Our target was an SRPBCC family protein from Alphaproteobacteria, or possibly one domain of it. The site was a largely hydrophobic patch of helices and neighbouring loops, and the binder was an 87-residue miniprotein that met it with two helices.

Here is the target sequence: MAIETQSSIFVRAPVEKAFAFALGFDAPSIVRKRGPLPGVKSVSGTTGAWSSAGQKRKLTLTDGSGVEETLIEVGPSSYKYRVGALTGPFKFLVKEMNASFEVEPRKDGSMLTWTYAFTPASPLAAPVVSFIADALWPQWMDAALERMKDALEAK

And here is the starting binder: KKKDKEKKKKKFKKKFEKTKKQIGKLKKAKDELEKFEDKKDDKGDKDDSDEEDEDIIEVLKVIKEILAELYAKELKLQKKLEKILRK

The two are predicted to dock like this:
């Protein structure tokens, strides 16, 4: 059974600009280490333009481990991706993660919502995954969303 | 000045209590895993337990790393509170 968490932020940017940024941001500059959760060090091996379902890319994380992301769905103002092929210690906690970005129009801007659904590696890992999803992951997402807001609103 | 001191005290005390609760929750998860590992050995699941024992050991390592960071945060907050109370 999947364990879910999400975070949202308001940005003073139109939906198209916010969505293009949410899909195309520079991951190392936006997703940084927070406490025991790693950031992104580099992105490699991107198939295609990272714009359509089935495309993949590899992330090297700041702890030296890696993951693979696969685009599952790309809509006009939302996308879904899957995180798998973990090589670090997190692989013993989580089999895969399914994530999404949704961008909705608001007066004078847009609301960005970032959702993660964790599939625990086993029932034994589930309490630890639940702790991470409740106590750590939202703060990690909030920090990244603030950096996205800063970048979007600086232009 | 007295109002600012009380604001900082409440802020750090709230963070300290939150960190303490997080440590307690994660220690409970750790204890459950260790208890489950002990029960498996008693029931004689030797062939299957070799792979699951390695997974449990690795999960416990991750828990211990997270706990170490939480304990360090707790200590830092405690020292900040002690400095506020001295003044």

On the target, helices supplied P89, F92, L93, L124, A125, P127, V128, F131, I132, A135, L136 and Q139, while loops supplied K33, G35, P36 and S122. Every mutation was in the binder, and each variant was built on and compared with the best design so far, the incumbent. All the structures and effects you will hear about were computed, and none was confirmed by experiment.

We began with L33→A and L70→E, and predicted affinity was far lower. In the starting design, L33 on helix 1 rested against the target's L124, and L70 on helix 2 against its F131. The variant could not be placed reliably on the target. Shrinking one leucine and charging the other plausibly undermined hydrophobic packing, though their effects could not be separated.

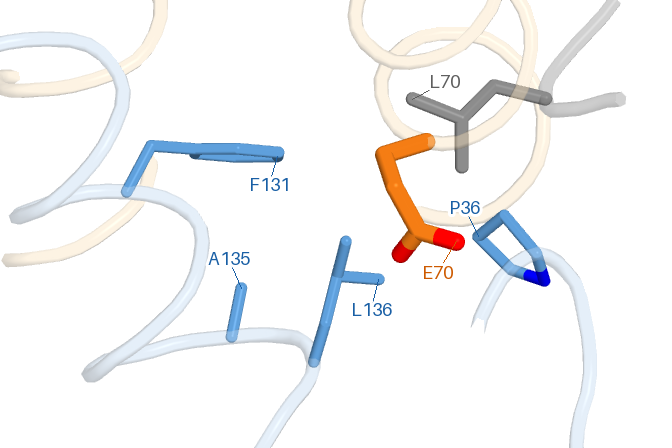
L70→E near the target's P36, F131, A135 and L136, with the old side chain gray, the new one orange and target residues blue. Dashes in these pictures mark polar contacts in a single prediction; a bond that most other predictions lack is treated as absent in the text.

Q22→A with I66→M gave a much poorer predicted binder. Q22 had lain against the target's F131 and A135, while I66 reached its P36, I132 and L136. Again the bound arrangement was uncertain. Alanine offers less surface, and flexible methionine may fill a hollow less snugly than branched isoleucine.

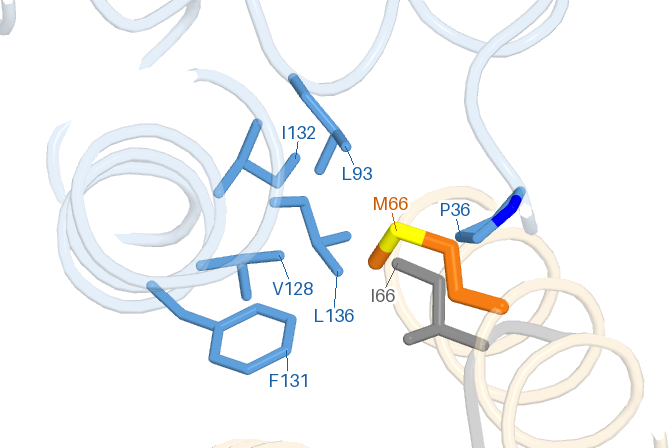
I66→M among the target's P36, I132 and L136.

With D55→E and V59→I, both on helix 2, predicted affinity increased. D55 had only grazed the target's F92, whereas the longer glutamate hydrogen-bonded to its S122. V59 had touched the target's F92 and L93; isoleucine kept L93 and exchanged F92 for L124 and A125. Each side chain grew by one carbon without changing character, so added reach was a likely explanation, though neither could claim the credit alone. This became the incumbent, and both mutations were carried forward.

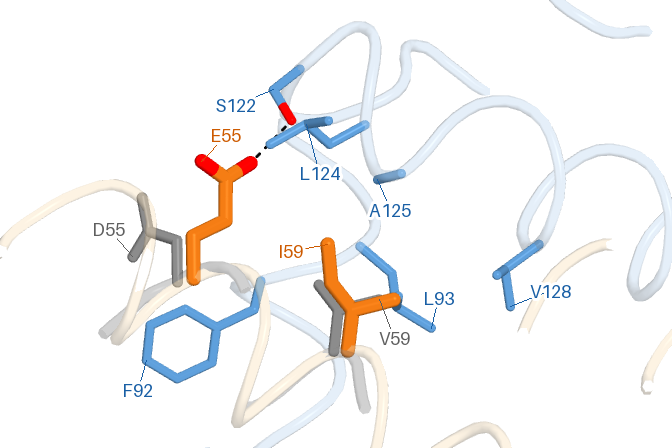
V59→I and D55→E beside the target's F92, L93, S122, L124 and A125.

For Q22→M and E69→M, the predicted effect was negative. M22 still met the target's F131 and A135, but on helix 2, M69 touched only P36 of the target loop, where glutamate had also touched G35. Elsewhere, the binder's I66 lost the target's I132, and L70 lost F131. The added hydrophobicity seemed to come with looser packing nearby.

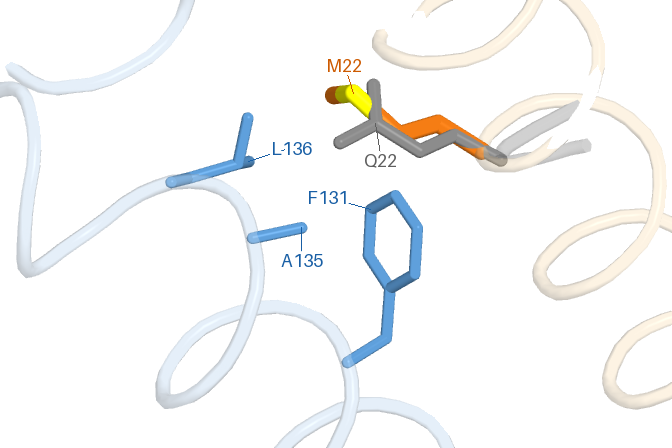
Q22→M next to the target's F131, A135 and L136.

The pairing of I66→M with I84→T was expected to hurt. Position 84, far along helix 2, had no lasting target contact with either side chain. M66 kept the target's P36 and I132 but gave up L136, and the binder's L70 came away from F131. That pointed to methionine as the poorer fit, although threonine might also have weakened the helix.

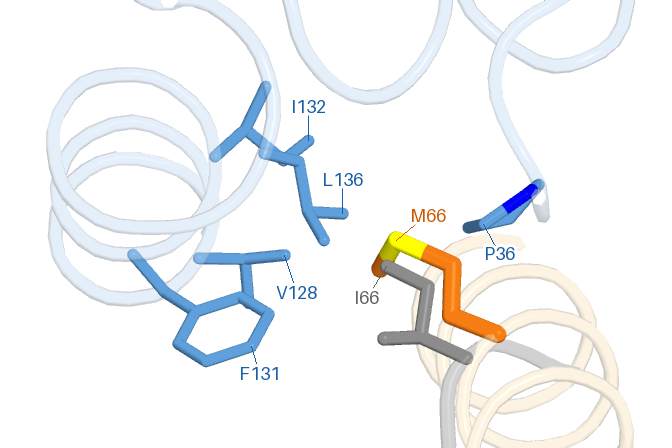
I66→M with the target's P36, F131, I132 and L136.

Predicted affinity dropped sharply with K18→L and L33→F. On helix 1, K18 had no regular partner on the target, while L33 sat against the target's L124. No dependable complex emerged to inspect, but a rigid aromatic ring may have been too bulky for the leucine's place.

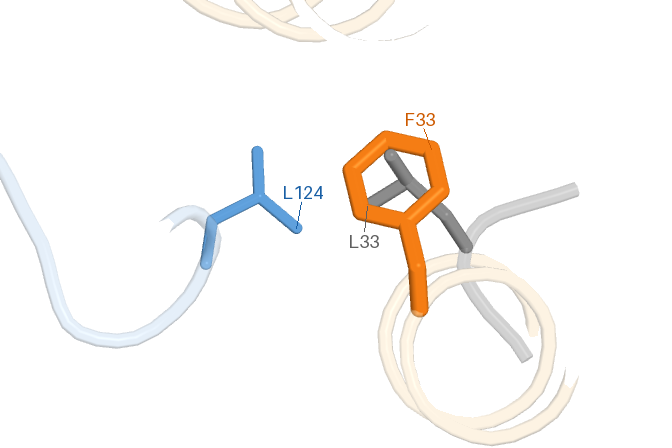
L33→F beside the target's L124.

Then came K73→F and K76→D, a poorer predicted binder. These helix 2 positions lay at the margin: K73 brushed the target's Q139, and K76 held no persistent contact. Neither replacement engaged the target steadily, so contacts explained little. Losing positive charge, or introducing aspartate, a poor helix former, might have mattered.

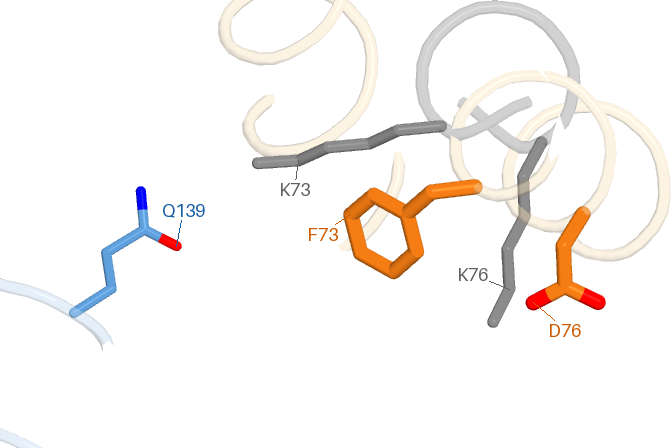
K73→F and K76→D near the target's Q139.

When L26→V accompanied L33→F, predicted affinity was much lower. The two leucines had covered the target's F131 and L124, respectively, and without them the binder's placement was unresolved. Valine is shorter and less comfortable in a helix. Phenylalanine at 33 had now appeared in two large predicted losses, which made it suspect, though it was never tested alone.

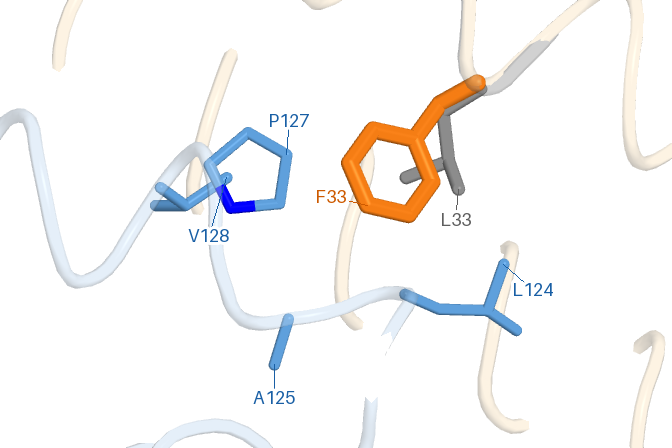
L33→F near the target's L124, A125, P127 and V128, with the variant laid onto the earlier design's pose.

Q22→E and F36→L left predicted affinity essentially unchanged. Glutamate, nearly the same shape as glutamine, preserved the packing against the target's F131 and A135. On helix 1, F36 had leaned on the target's L124, which leucine scarcely reached. Apparently that contact could be weakened at little cost. The incumbent stayed.

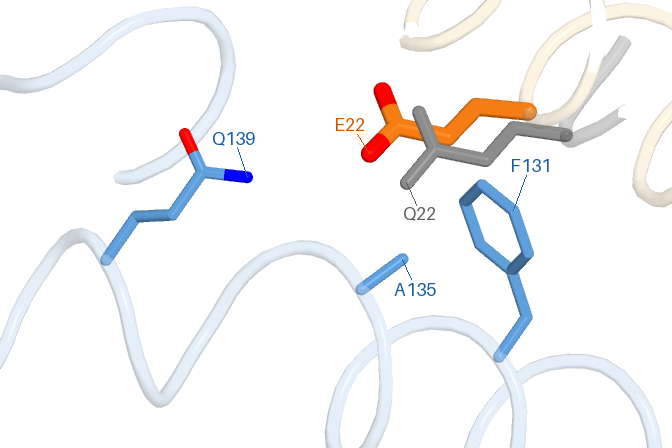
Q22→E alongside the target's F131, A135 and Q139.

E55→H together with I59→F had a strongly negative predicted effect. These replaced the glutamate bonded to the target's S122 and the isoleucine nestled among its L93, L124 and A125. The resulting complex was too uncertain to read. Histidine may have missed the hydrogen bond, and phenylalanine may have overfilled a space suited to isoleucine.

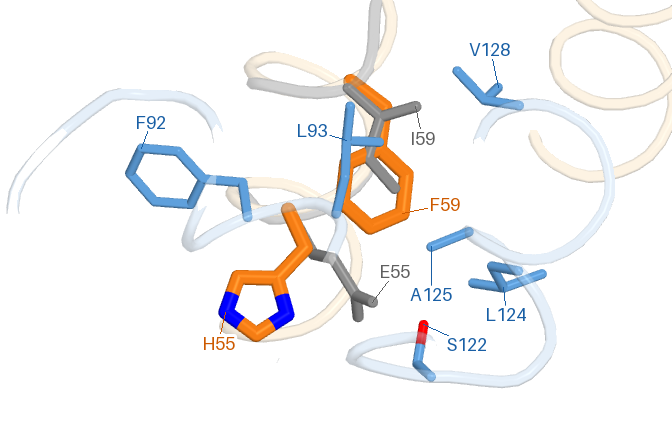
I59→F and E55→H near the target's L93, S122, L124 and A125.

The combination of Q22→W and L26→T was expected to hurt badly. Both original residues had pressed against the target's F131, with Q22 also meeting A135, and the variant had no well-defined position. Tryptophan could have crowded this surface, while small, polar threonine would be a weak substitute for leucine beside an aromatic ring.

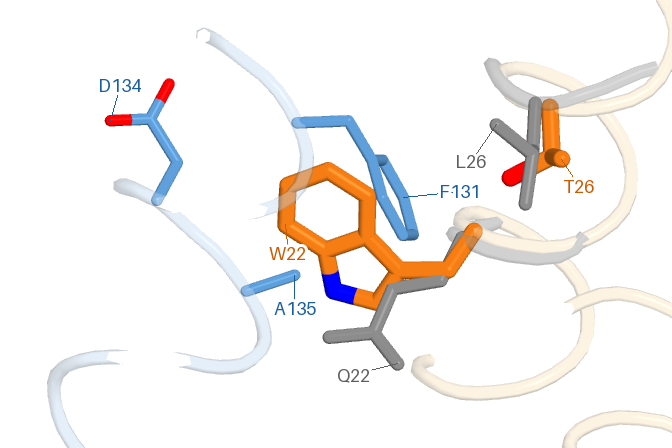
Q22→W and L26→T by the target's F131, D134 and A135, with the variant laid onto the earlier design's pose.

With Q22→M and F36→V, the predicted effect was neutral. M22 retained the target's F131 and A135 and added L136, but the binder's I66 lost L136 and L70 lost F131, so gains and losses may have cancelled. V36 hardly touched the target's L124, again suggesting that the ring at 36 was dispensable. Neither mutation was kept.

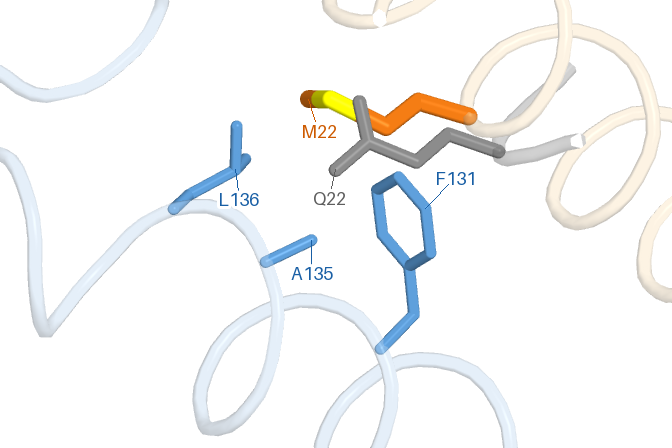
Q22→M facing the target's F131, A135 and L136.

For Q22→A and E58→I, predicted affinity decreased steeply. Alanine held on to the target's F131 but no longer reached A135. On helix 2, isoleucine lay against the target's F92, just as glutamate had. So small a change in contacts did not account for so large a drop, and either mutation could have contributed.

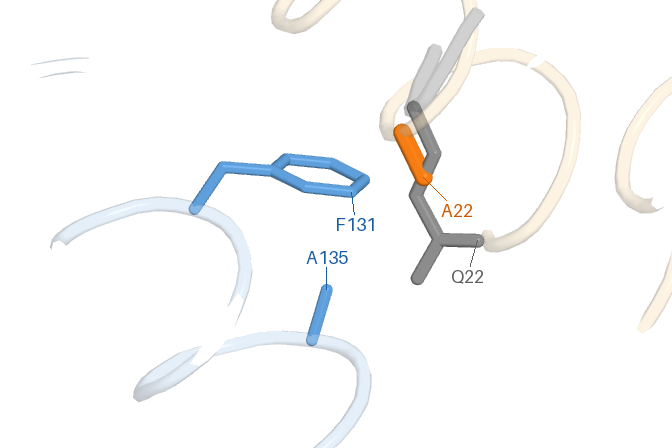
Q22→A opposite the target's F131 and A135.

F36→W and E69→D made an equivalent predicted binder, and the incumbent stood. Tryptophan met the target's L124 as phenylalanine had, so the larger ring found no new partner. The shorter aspartate kept the target's P36 and let go of G35, suggesting that the G35 contact mattered little.

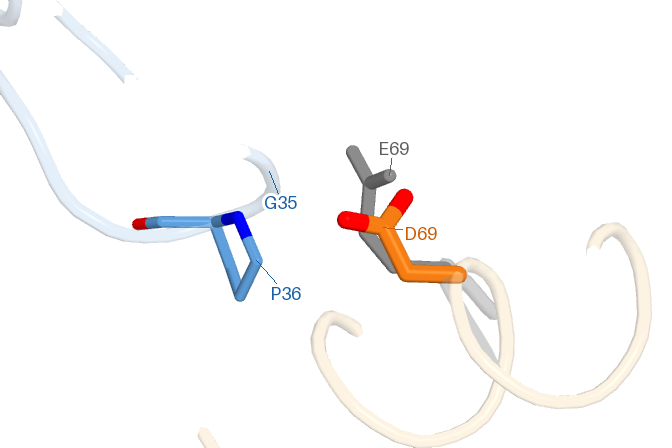
E69→D at the target's G35 and P36.

Under E58→R and E69→Q, predicted affinity held about level, and neither was adopted. Arginine packed against the target's F92 despite the reversed charge, perhaps because, like glutamate, it offers a flexible hydrocarbon stem. Q69 kept the target's P36 without G35, and the binder's I66 lost L136. Neither position seemed to need a negative charge.

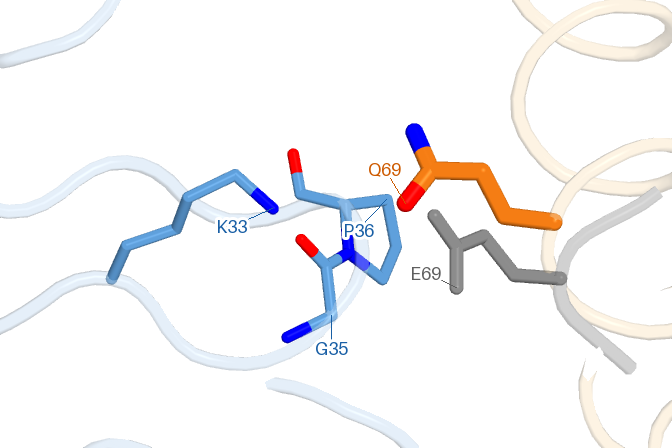
E69→Q near the target's K33, G35 and P36.

With K18→L and A29→I, predicted affinity was higher. Position 18 stayed without a steady target contact. A29, on helix 1 between L26 and L33, had only just reached the target's P127, whereas isoleucine packed against both P127 and F131. Filling that hydrophobic gap was the likelier explanation, although an indirect contribution from L18 remained possible. Both mutations passed into the new incumbent.

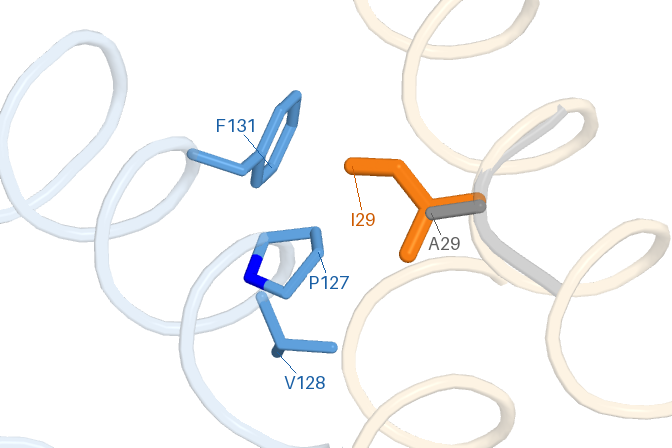
A29→I against the target's P127, V128 and F131.

On this background, Q22→A and K73→F made no appreciable difference to predicted affinity and were set aside. A22 kept the target's F131 and lost A135. Where K73 had skimmed the target's Q139, phenylalanine settled against its R34 and G35. The binder's V62 and L70 gained the target's F92 and P36, respectively, while L33 lost L124, I66 lost I132 and E69 lost G35. These shifts may have balanced out. Notice that alanine at 22, present in two large predicted losses, was tolerated here, so context evidently mattered.

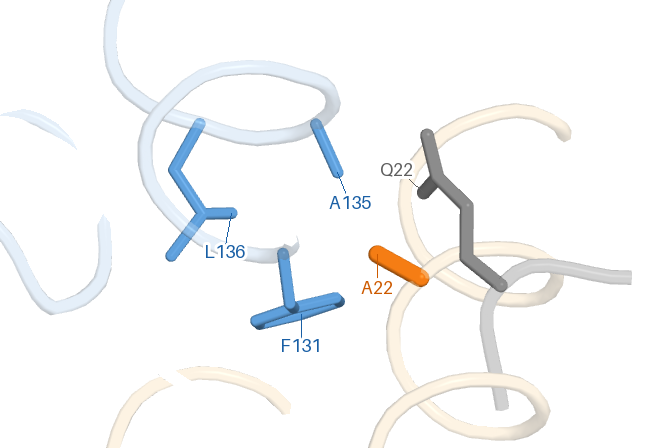
Q22→A near the target's F131, A135 and L136.

K8→R with V62→I was expected neither to help nor to hurt, and the incumbent remained. Position 8, early in helix 1, had no consistent target contact before or after. On helix 2, isoleucine touched the target's P89 and L93, exactly the partners valine had. The extra carbon apparently found nothing more to cover.

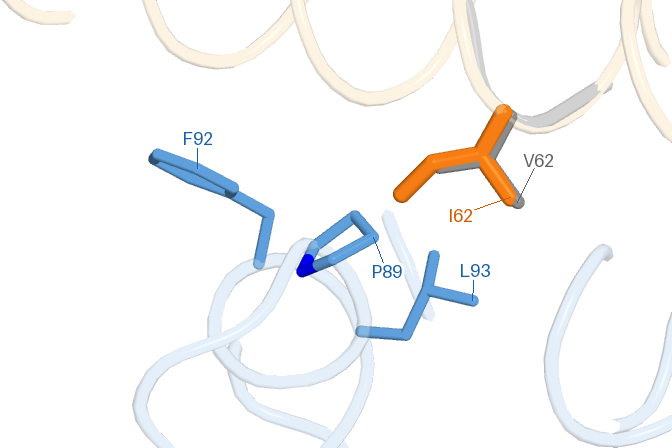
V62→I beside the target's P89, F92 and L93.

The best design overall therefore carried K18→L, A29→I, D55→E and V59→I. It was a far better predicted binder than the start, with a confidently modelled interface.

Here is its sequence: KKKDKEKKKKKFKKKFELTKKQIGKLKKIKDELEKFEDKKDDKGDKDDSDEEDEEIIEILKVIKEILAELYAKELKLQKKLEKILRK

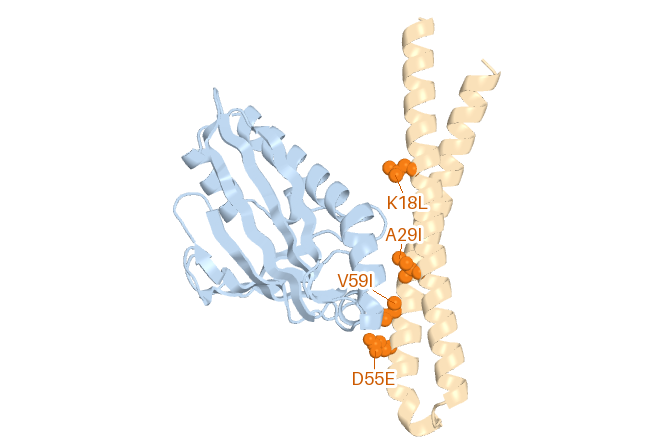
The whole final complex, with the target pale blue, the binder pale orange and side chains that differ from the start as orange spheres.

So what did this target want? The predictions favored closely fitted aliphatic side chains across its hydrophobic patch. On binder helix 1, that meant L26 and I29 against the target's F131, with I29 also covering P127, and L33 against L124. On helix 2, it meant I59 among the target's L93, L124 and A125, valine or isoleucine at 62 against P89 and L93, I66 against P36, I132 and L136, and L70 against F131. Glutamate at 55 added a hydrogen bond to the target's S122. The binder's K25, I56 and I63 also packed against the target but were never varied.

The predictions were more permissive at the edges. Position 36 accepted hydrophobic residues from valine to tryptophan, 22 accepted glutamine, glutamate and sometimes methionine or alanine, 58 accepted glutamate or arginine, and 69 accepted glutamate, aspartate or glutamine.

Because mutations came in pairs, the cautions remained inferences. The predictions argued against smaller residues at 26 and 33, aromatic bulk at 22, 33 and 59, histidine at 55, isoleucine at 58, methionine at 66 or 69, and negative charge at 70 or 76. Above all, they favored keeping the leucines that already packed against the target and adding modest length where a side chain fell just short of it.